Side-chain changes in a minibinder directed at an SRPBCC family protein

The target is an SRPBCC family protein from Rhodobacterales. Its site combines a largely hydrophobic surface, formed by strands and helices, with several arginines and lysines.

Target sequence: MEFTTQQDIDAPSEFVFECLSDFQSFEKAALRRGADVQRVDNLAELGLGARWDVAFSFRGKSRDVSVELVEFAPSDKAAYRASGQGIEAVMGIELVPMSRSRTRMVTTVGMEAKTLSARLLLQSMKLAKGQIGKRFDGMMGDYAKQLGKRHAKRSA

Starting 83-residue minibinder: MIIKFFFSLLDSKEELKRATGSSYFHDKLDEKGFEKDDKEEVIKFLEKAIKAQKKKIKEKGKNNKNFKKFLKMLEDMYKELKQ

The two are predicted to dock like this:
Amino acid sequence: MEFTTQQDIDAPSEFVFECLSDFQSFEKAALRRGADVQRVDNLAELGLGARWDVAFSFRGKSRDVSVELVEFAPSDKAAYRASGQGIEAVMGIELVPMSRSRTRMVTTVGMEAKTLSARLLLQSMKLAKGQIGKRFDGMMGDYAKQLGKRHAKRSA
Amino acid sequence: MIIKFFFSLLDSKEELKRATGSSYFHDKLDEKGFEKDDKEEVIKFLEKAIKAQKKKIKEKGKNNKNFKKFLKMLEDMYKELKQ
């Protein structure tokens, strides 16, 4: 099951990628939402194979998700694999410079079930794919708008 | 961002209930979780979910294509597991 969205950002691809790879800010934001994010790889520098364990409470149950950086090409593309709840999801982000100050961000999310229960869930999601896709597009659009504003403030 | 998308999927339960017509399936599946399966447990779950879906279609969903599509998906999975 796959979703794709495209967003134009008023910022250079280097700035966009810097924001996408700022995992310290991601960890901080997750903690404010009550999620525990711990980096669990032994890499000296951020790069391919960086991995995080995310623990959170959802509807009274403790939930765990593992996230791994599986593609890392600065200013060009990155991909993350999230595994948990019987589902493996891969989010691929590609940055296409439209000019020195404008970037097109193409985001694709693919999901595969690893359990029978998750397979049933994904089958039910196909019946609501349009609504889920619209929500995905809205989330990415909001993020793209935020990045453009952050860049504009930095340049002002 | 991938974490926020993952959370958004988990929050889609009510949308899925409306789209499929199956409250039993989604409530029980959410309660069970998705990480581990016992094949016999899933077979028994499917039997109950199929029964509930047939009842929903009979009572409220005779003309709802998505309710019928979901019933077929449940029945196809049940057949696959019973082989």

Binder helix 1 lies against target residues including Phe56, Phe58, Met91 and Phe136, while helices 2 to 4 and the loop after helix 2 gather around the target segment from Thr115 to Leu127. All structures and binding outcomes here are computed predictions, not measurements. Each step modifies the running best, initially the starting design. Changed residues always belong to the binder, and the partners they contact belong to the target.

1. Phe5Tyr + Phe7Tyr adds hydroxyls to two helix 1 rings, which rest respectively on target Met91, Val109 and Phe136, and on Phe56. There is reason to expect that binding becomes neither stronger nor weaker, and the starting design stays. Tyr5 exchanges Val109 for Met139 and Tyr7 adds Phe58, suggesting that the retained rings preserve comparable packing.

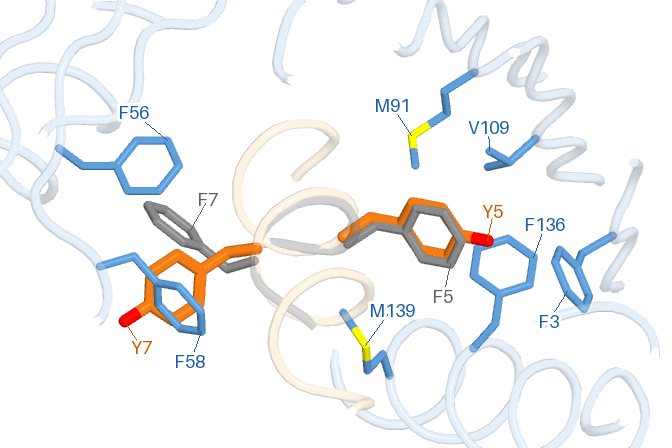
Phe5Tyr + Phe7Tyr near target Phe56, Phe58, Met91 and Phe136, with old side chains gray, new ones orange and target residues blue. The close-ups each come from a single predicted structure, whose polar contacts are dashed; the text follows the consensus of the predictions, so the two can differ.

2. Met1Trp + Glu80Gln alters the N-terminal contact with target Met91, Met140 and Tyr143, and helix 4's salt bridge to Arg119. In silico, affinity declines relative to the running best. Trp1 lies against Tyr80, Met91 and Ile93, binder Ile2 and Ile3 lose contacts, and Gln80 offers Arg119 only a hydrogen bond. Either terminal bulk or lost charge could be responsible.

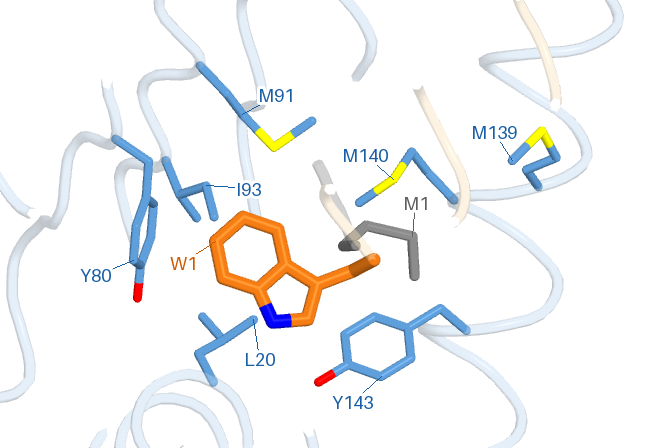
Met1Trp with target Tyr80, Met91, Ile93, Met140 and Tyr143.

3. Lys13Ile + Lys36Gln + Met77Phe replaces a helix 1 lysine beside target Arg59, a loop lysine grazing Thr115, and a helix 4 methionine on Arg119 and Leu120. Predicted binding improves, making this the running best. Ile13 meets Met125, Gln36 hydrogen-bonds through its backbone to Ser117, and Phe77 adds Gln123. Relief of charge repulsion may contribute, since binder Glu14 now pairs with Arg59.

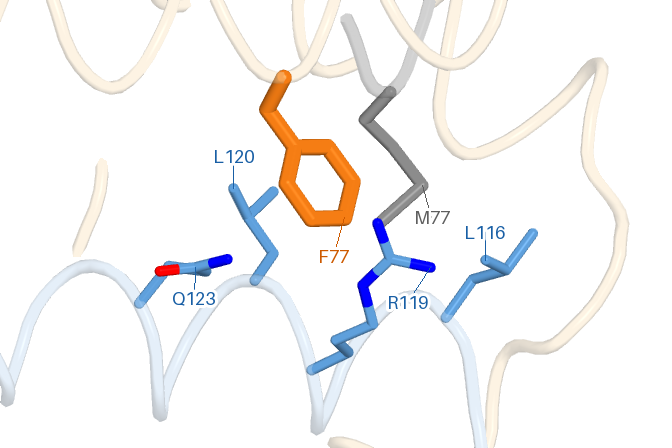
Met77Phe with target Leu116, Arg119, Leu120 and Gln123.

4. Ser8Asp + Asp11Glu changes two helix 1 residues that only brush target Arg135. As a result, modelled affinity is gained, and both changes are carried forward. Glu11 reaches Phe58, whereas Asp8 remains peripheral. The longer side chain and the extra negative charge near target arginines are both plausible contributors.

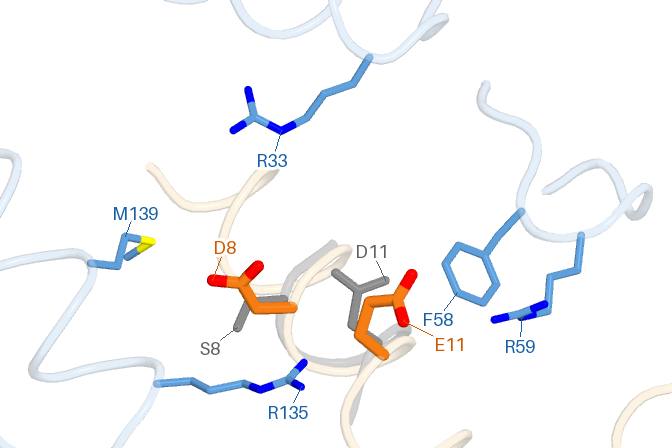
Ser8Asp + Asp11Glu with target Arg33, Phe58, Arg59 and Arg135.

5. Glu11Tyr + Glu14Pro + Asp37His removes three carboxylates: Glu11 on target Phe58, Glu14 paired with Arg59, and loop residue Asp37 bonded to the Leu116 backbone. The complex is likely far looser than with the running best. Tyr11 keeps Phe58 and hydrogen-bonds to Arg63, but Pro14 and His37 find no lasting partners. Proline, lacking an amide hydrogen, may also distort helix 1.

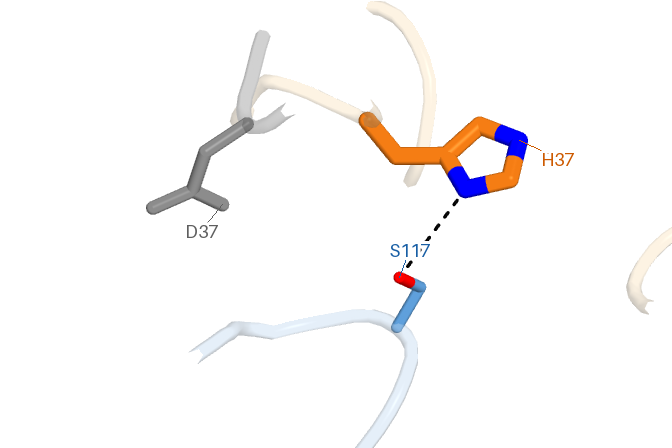
Asp37His near target Ser117, with the old binder overlaid on the new pose.

6. Glu15Met + His26Phe + Phe77Met affects helix 1's bonds to target Gln131 and Arg135, helix 2's hydrogen bond to Ser124, and helix 4's packing against Arg119, Leu120 and Gln123. In the model, this seems to disfavor complex formation. Binder Phe26 settles on Leu121 and Ser124, but Met15 forfeits its polar bonds and Met77 loses Arg119. These losses may outweigh the new packing.

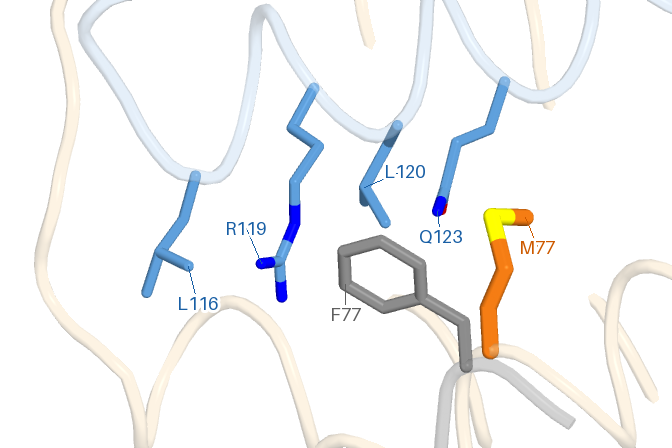
Phe77Met with target Leu116, Arg119, Leu120 and Gln123.

7. Leu29His + Glu35Lys + Phe70Arg changes a helix 2 leucine on target Leu121, a loop glutamate bonded to the Gln85 backbone, and a helix 4 ring on Ser124 and Leu127. Binding is expected to be much weaker. The binder cannot be placed reliably, so its new contacts are unknown, although polar or charged groups would plausibly suit these target leucines poorly.

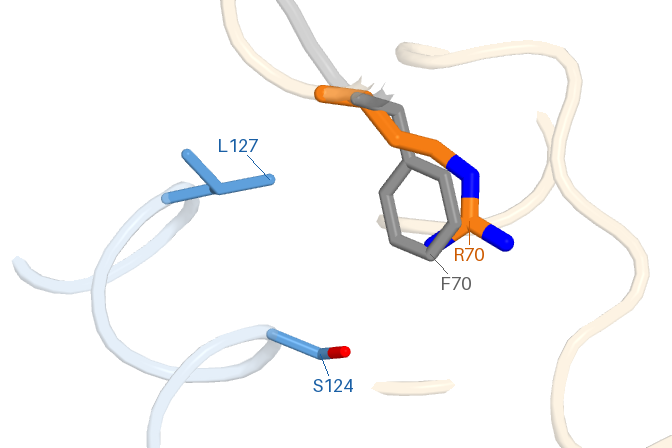
Phe70Arg with target Ser124 and Leu127.

8. Phe7Tyr + Asp8Gln + His26Val alters the ring on target Arg33 and Phe56, the aspartate skimming Arg135 and Met139, and the histidine bonded to Ser124. Computed affinity falls below that of the running best. Tyr7 keeps its partners and Gln8 rests on Met139, but Val26 loses touch with the target. This short, branched residue, also a poor helix former, is a possible cause.

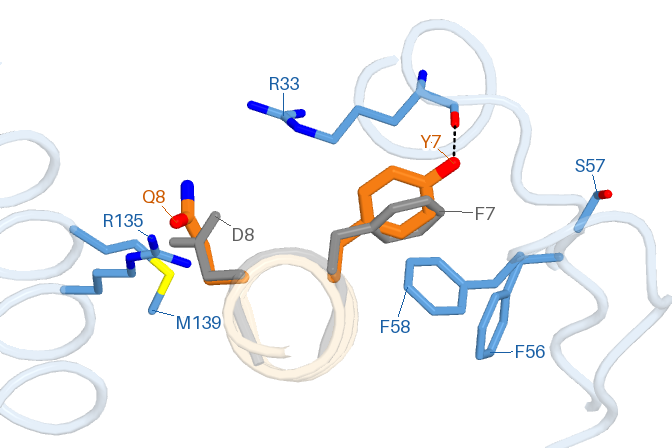
Phe7Tyr + Asp8Gln with target Arg33, Phe56, Arg135 and Met139.

9. Leu9Lys + Phe34Leu replaces a helix 1 leucine among target Met111, Met125 and Ile132, and a loop ring on Gln85, Ser117 and Leu121. Predicted binding worsens sharply. Lys9 retains only Met125, and binder Ile13 and Leu16 lose packing, while Leu34 keeps most of its partners. The cost of placing a charge in nonpolar surroundings is the likelier explanation.

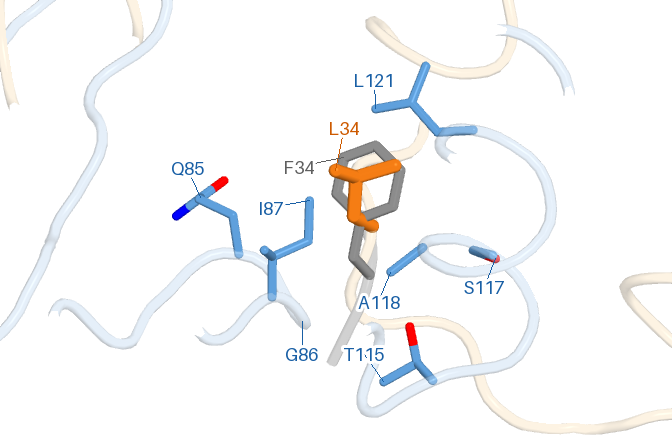
Phe34Leu with target Gln85, Thr115, Ser117, Ala118 and Leu121.

10. Leu10Phe + Leu46Asp + Glu80Pro changes contacts from helix 1 to target Phe56 and Phe58, helix 3 to Leu120, and helix 4 to Arg119. As a result, much of the modelled affinity is lost. Phe10 adds Arg63, but Asp46 and Pro80 both disengage. Besides removing a hydrophobic contact and a salt bridge, they may destabilize their own helices.

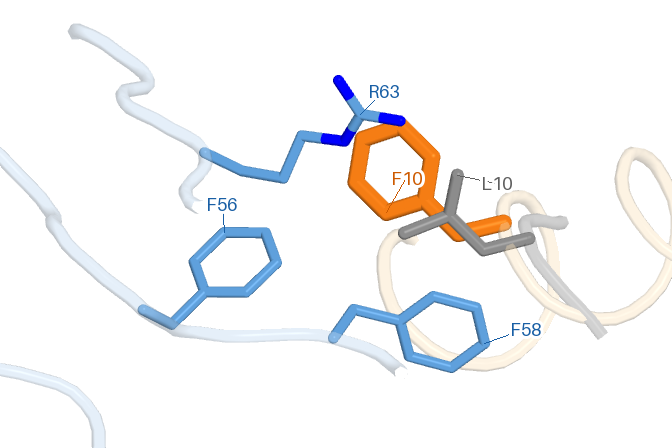
Leu10Phe with target Phe56, Phe58 and Arg63.

11. Phe5Ile + Phe70Leu + Phe77Ile makes three rings aliphatic: one among target Phe3, Val109, Met111, Ile132 and Phe136, and two along the helix from Arg119 to Leu127. The predicted complex is looser. Ile5 touches only Phe136 and Met139, and Ile77 loses Arg119, although Leu70 keeps its partners. The smaller side chains probably fill the site less completely.

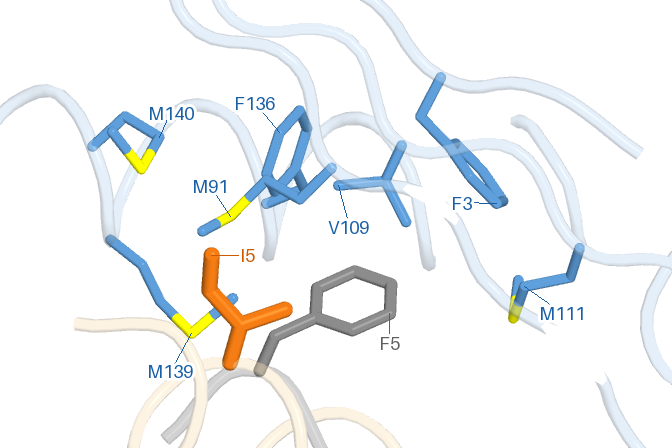
Phe5Ile with target Phe3, Val109, Met111, Phe136 and Met139.

12. Asp8Ser + Glu11Asn + Asp37Asn neutralizes residues lying near target Arg135, on Phe58 and against the Leu116 backbone, respectively. Relative to the running best, complex formation seems disfavored in the model. Asn37 preserves its hydrogen bond and Ser8 stays peripheral, but Asn11 leaves Phe58. Shorter reach and weaker attraction to a basic site may both matter.

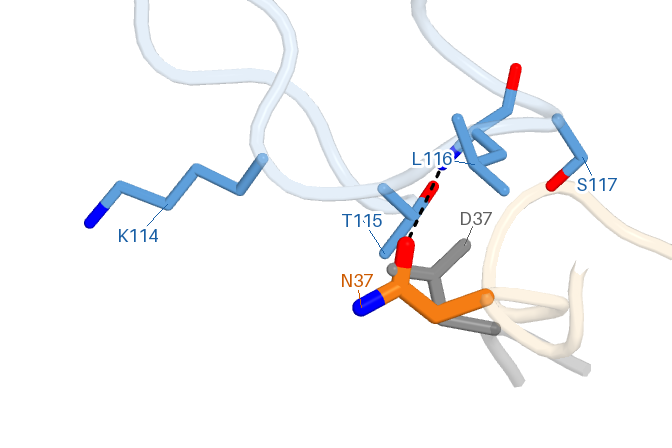
Asp37Asn with target Lys114, Thr115, Leu116 and Ser117.

13. Phe7Leu + His26Phe + Asp37Asn alters the ring on target Arg33 and Phe56, and the hydrogen bonds to Ser124 and Leu116. Binding is expected to be about as strong, and the running best stands. Leu7 keeps only Phe56 and Asn37 disengages, while binder Phe26 covers Leu121 and Ser124. Gains and losses may cancel.

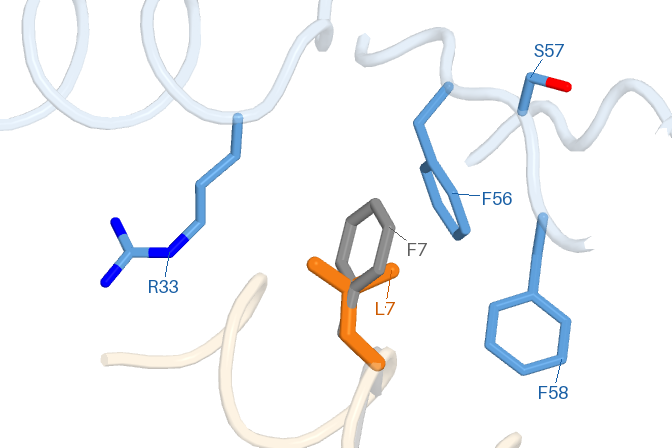
Phe7Leu with target Arg33, Phe56 and Phe58.

14. Met1Gln + Lys4Tyr + Asp8Asn + Phe70Gln changes the methionine among target Met91, Ile93, Met140 and Tyr143, a helix 1 lysine on Arg33 and Met139, the aspartate near Arg135, and the ring on Ser124 and Leu127. In silico, affinity declines. Tyr4 meets Ala29, while Gln1, Asn8 and Gln70 hydrogen-bond to Tyr143, the Ile132 backbone and Ser124, respectively. These bonds apparently fail to repay the lost hydrophobic packing.

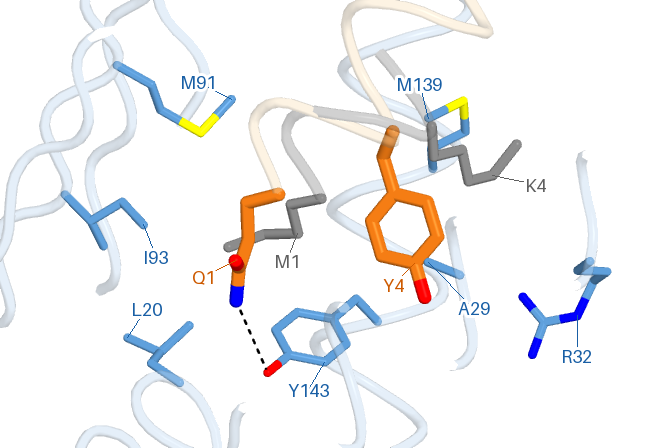
Met1Gln + Lys4Tyr with target Ala29, Met91, Met139 and Tyr143.

15. Ser12Ile + Asp37Tyr + Val42Met enlarges a helix 1 serine grazing target Gln131, Ile132 and Arg135, the aspartate bonded to Leu116, and a helix 3 valine skimming Leu116, Ser117 and Leu120. Predicted binding worsens greatly. Ile12 and Met42 press closer to those neighbors, but Tyr37 loses the hydrogen bond, and binder Leu16 and Leu29 lose packing. The added bulk may hold adjacent surfaces apart.

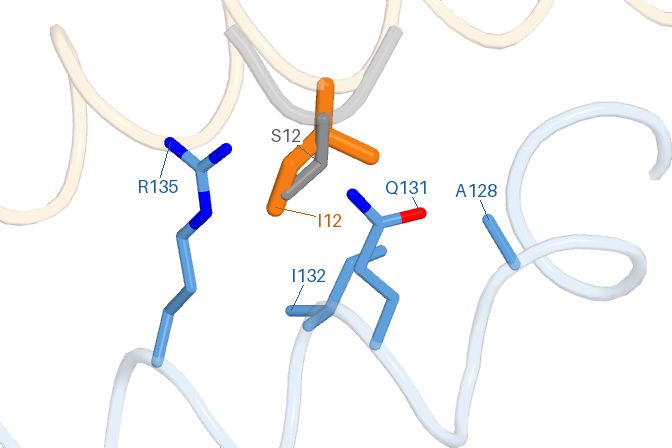
Ser12Ile with target Ala128, Gln131, Ile132 and Arg135.

16. Phe6Leu + Asp8Asn + His26Phe + Gln83Ser changes a helix 1 ring on target Ala82 and Ala89, the aspartate near Arg135, the histidine bonded to Ser124, and the unengaged C-terminus. As a result, modelled affinity is gained, and this becomes the running best. Leu6 meets Val65, Asn8 lies against Arg135 with a backbone hydrogen bond, and binder Phe26 covers Leu121 and Ser124, while Ser83 stays free. Since His26Phe also appears in steps 6 and 13 without a net gain, the benefit probably depends on the combination.

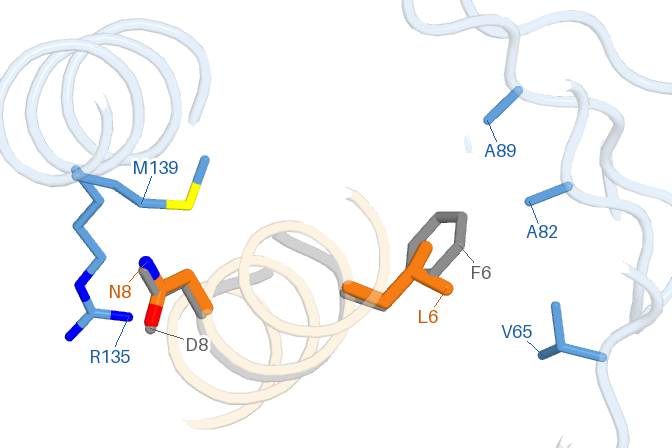
Phe6Leu + Asp8Asn with target Val65, Ala82, Ala89 and Arg135.

17. Glu15Leu + Glu35Tyr replaces the glutamate bonded to target Gln131 and Arg135, and a loop glutamate now brushing Thr115 and Leu116. The complex is predicted to be far looser. Tyr35 gains Gln85 and Gly86, but Leu15 scarcely reaches the target. As in step 6, losing the salt bridge and hydrogen bond at position 15 is a plausible cause.

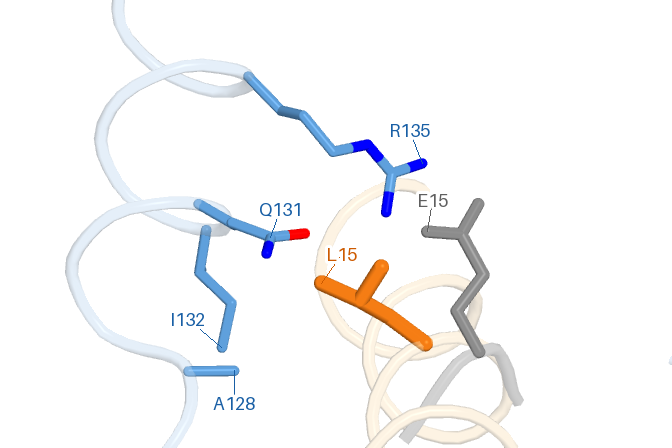
Glu15Leu with target Ala128, Gln131, Ile132 and Arg135.

18. Phe7His + Leu29Arg alters the ring on target Arg33, Phe56 and Phe58, and the leucine on Ser117, Leu120 and Leu121. In the model, this seems to disfavor complex formation strongly. His7 hydrogen-bonds to Arg33 but leaves Phe56, while Arg29 bonds to Gln85 and Ser117 but leaves both leucines. Binder Phe34 also loses backbone hydrogen bonds. Polar contacts again appear to be poor substitutes for nonpolar packing.

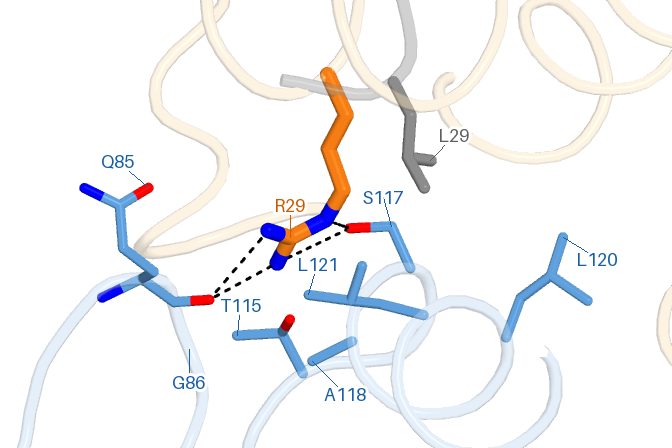
Leu29Arg with target Gln85, Ser117, Leu120 and Leu121.

19. Ser12Tyr + Asp30Asn changes the serine touching target Ile132 and bonded to Arg135, and a helix 2 aspartate bonded to Lys61, Arg63 and Gln85. There is reason to expect much weaker binding. Tyr12 spreads across Ala128, Gln131, Ile132 and Arg135, while binder Glu15 loses Gln131 and Asn30 cannot maintain the salt bridges. Crowding and lost charge pairing could each contribute.

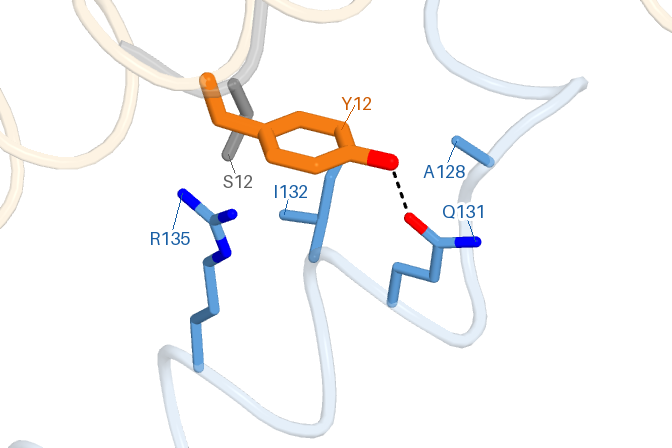
Ser12Tyr with target Ala128, Gln131, Ile132 and Arg135.

The best design overall comes from step 16 and carries Phe6Leu + Ser8Asn + Asp11Glu + Lys13Ile + His26Phe + Lys36Gln + Met77Phe + Gln83Ser. Its interface is confidently modelled, and it is predicted to bind far better than the starting design.

Final sequence: MIIKFLFNLLESIEELKRATGSSYFFDKLDEKGFEQDDKEEVIKFLEKAIKAQKKKIKEKGKNNKNFKKFLKMLEDFYKELKS

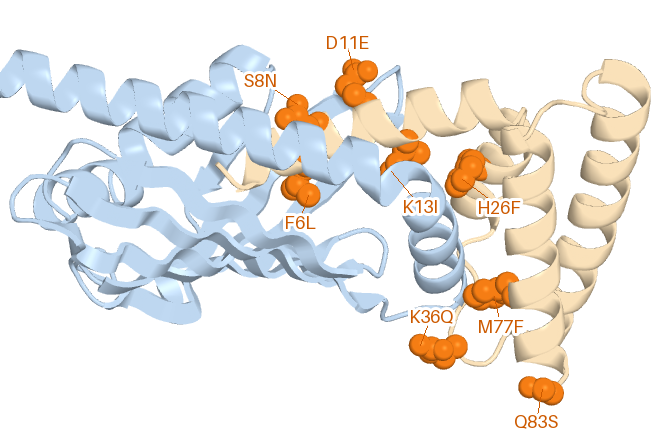
The final complex, with the target pale blue, the binder pale orange and side chains that differ from the start as orange spheres.

The predictions favor a binder that covers two hydrophobic surfaces. On helix 1, this means Met1, aromatic bulk at position 5, and nonpolar residues at 6, 7, 9, 10 and 13. Against target Leu120, Leu121 and Leu127, it means binder Phe26, Leu29, Leu46, Phe70 and Phe77. Around these surfaces, acidic residues complement the target's basic ones: Glu11 pairs with Arg59, Glu15 with Arg135, Asp30 with Lys61 and Arg63, and Glu80 with Arg119.

Because the changes come in groups, individual preferences remain inferences. With that caution, the predictions favor keeping position 12 small and preserving the loop's hydrogen bonds around target Leu116 and Ser117. They argue against prolines in the helices, removal of paired carboxylates, and polar or charged replacements for hydrophobic contacts, even where new hydrogen bonds form.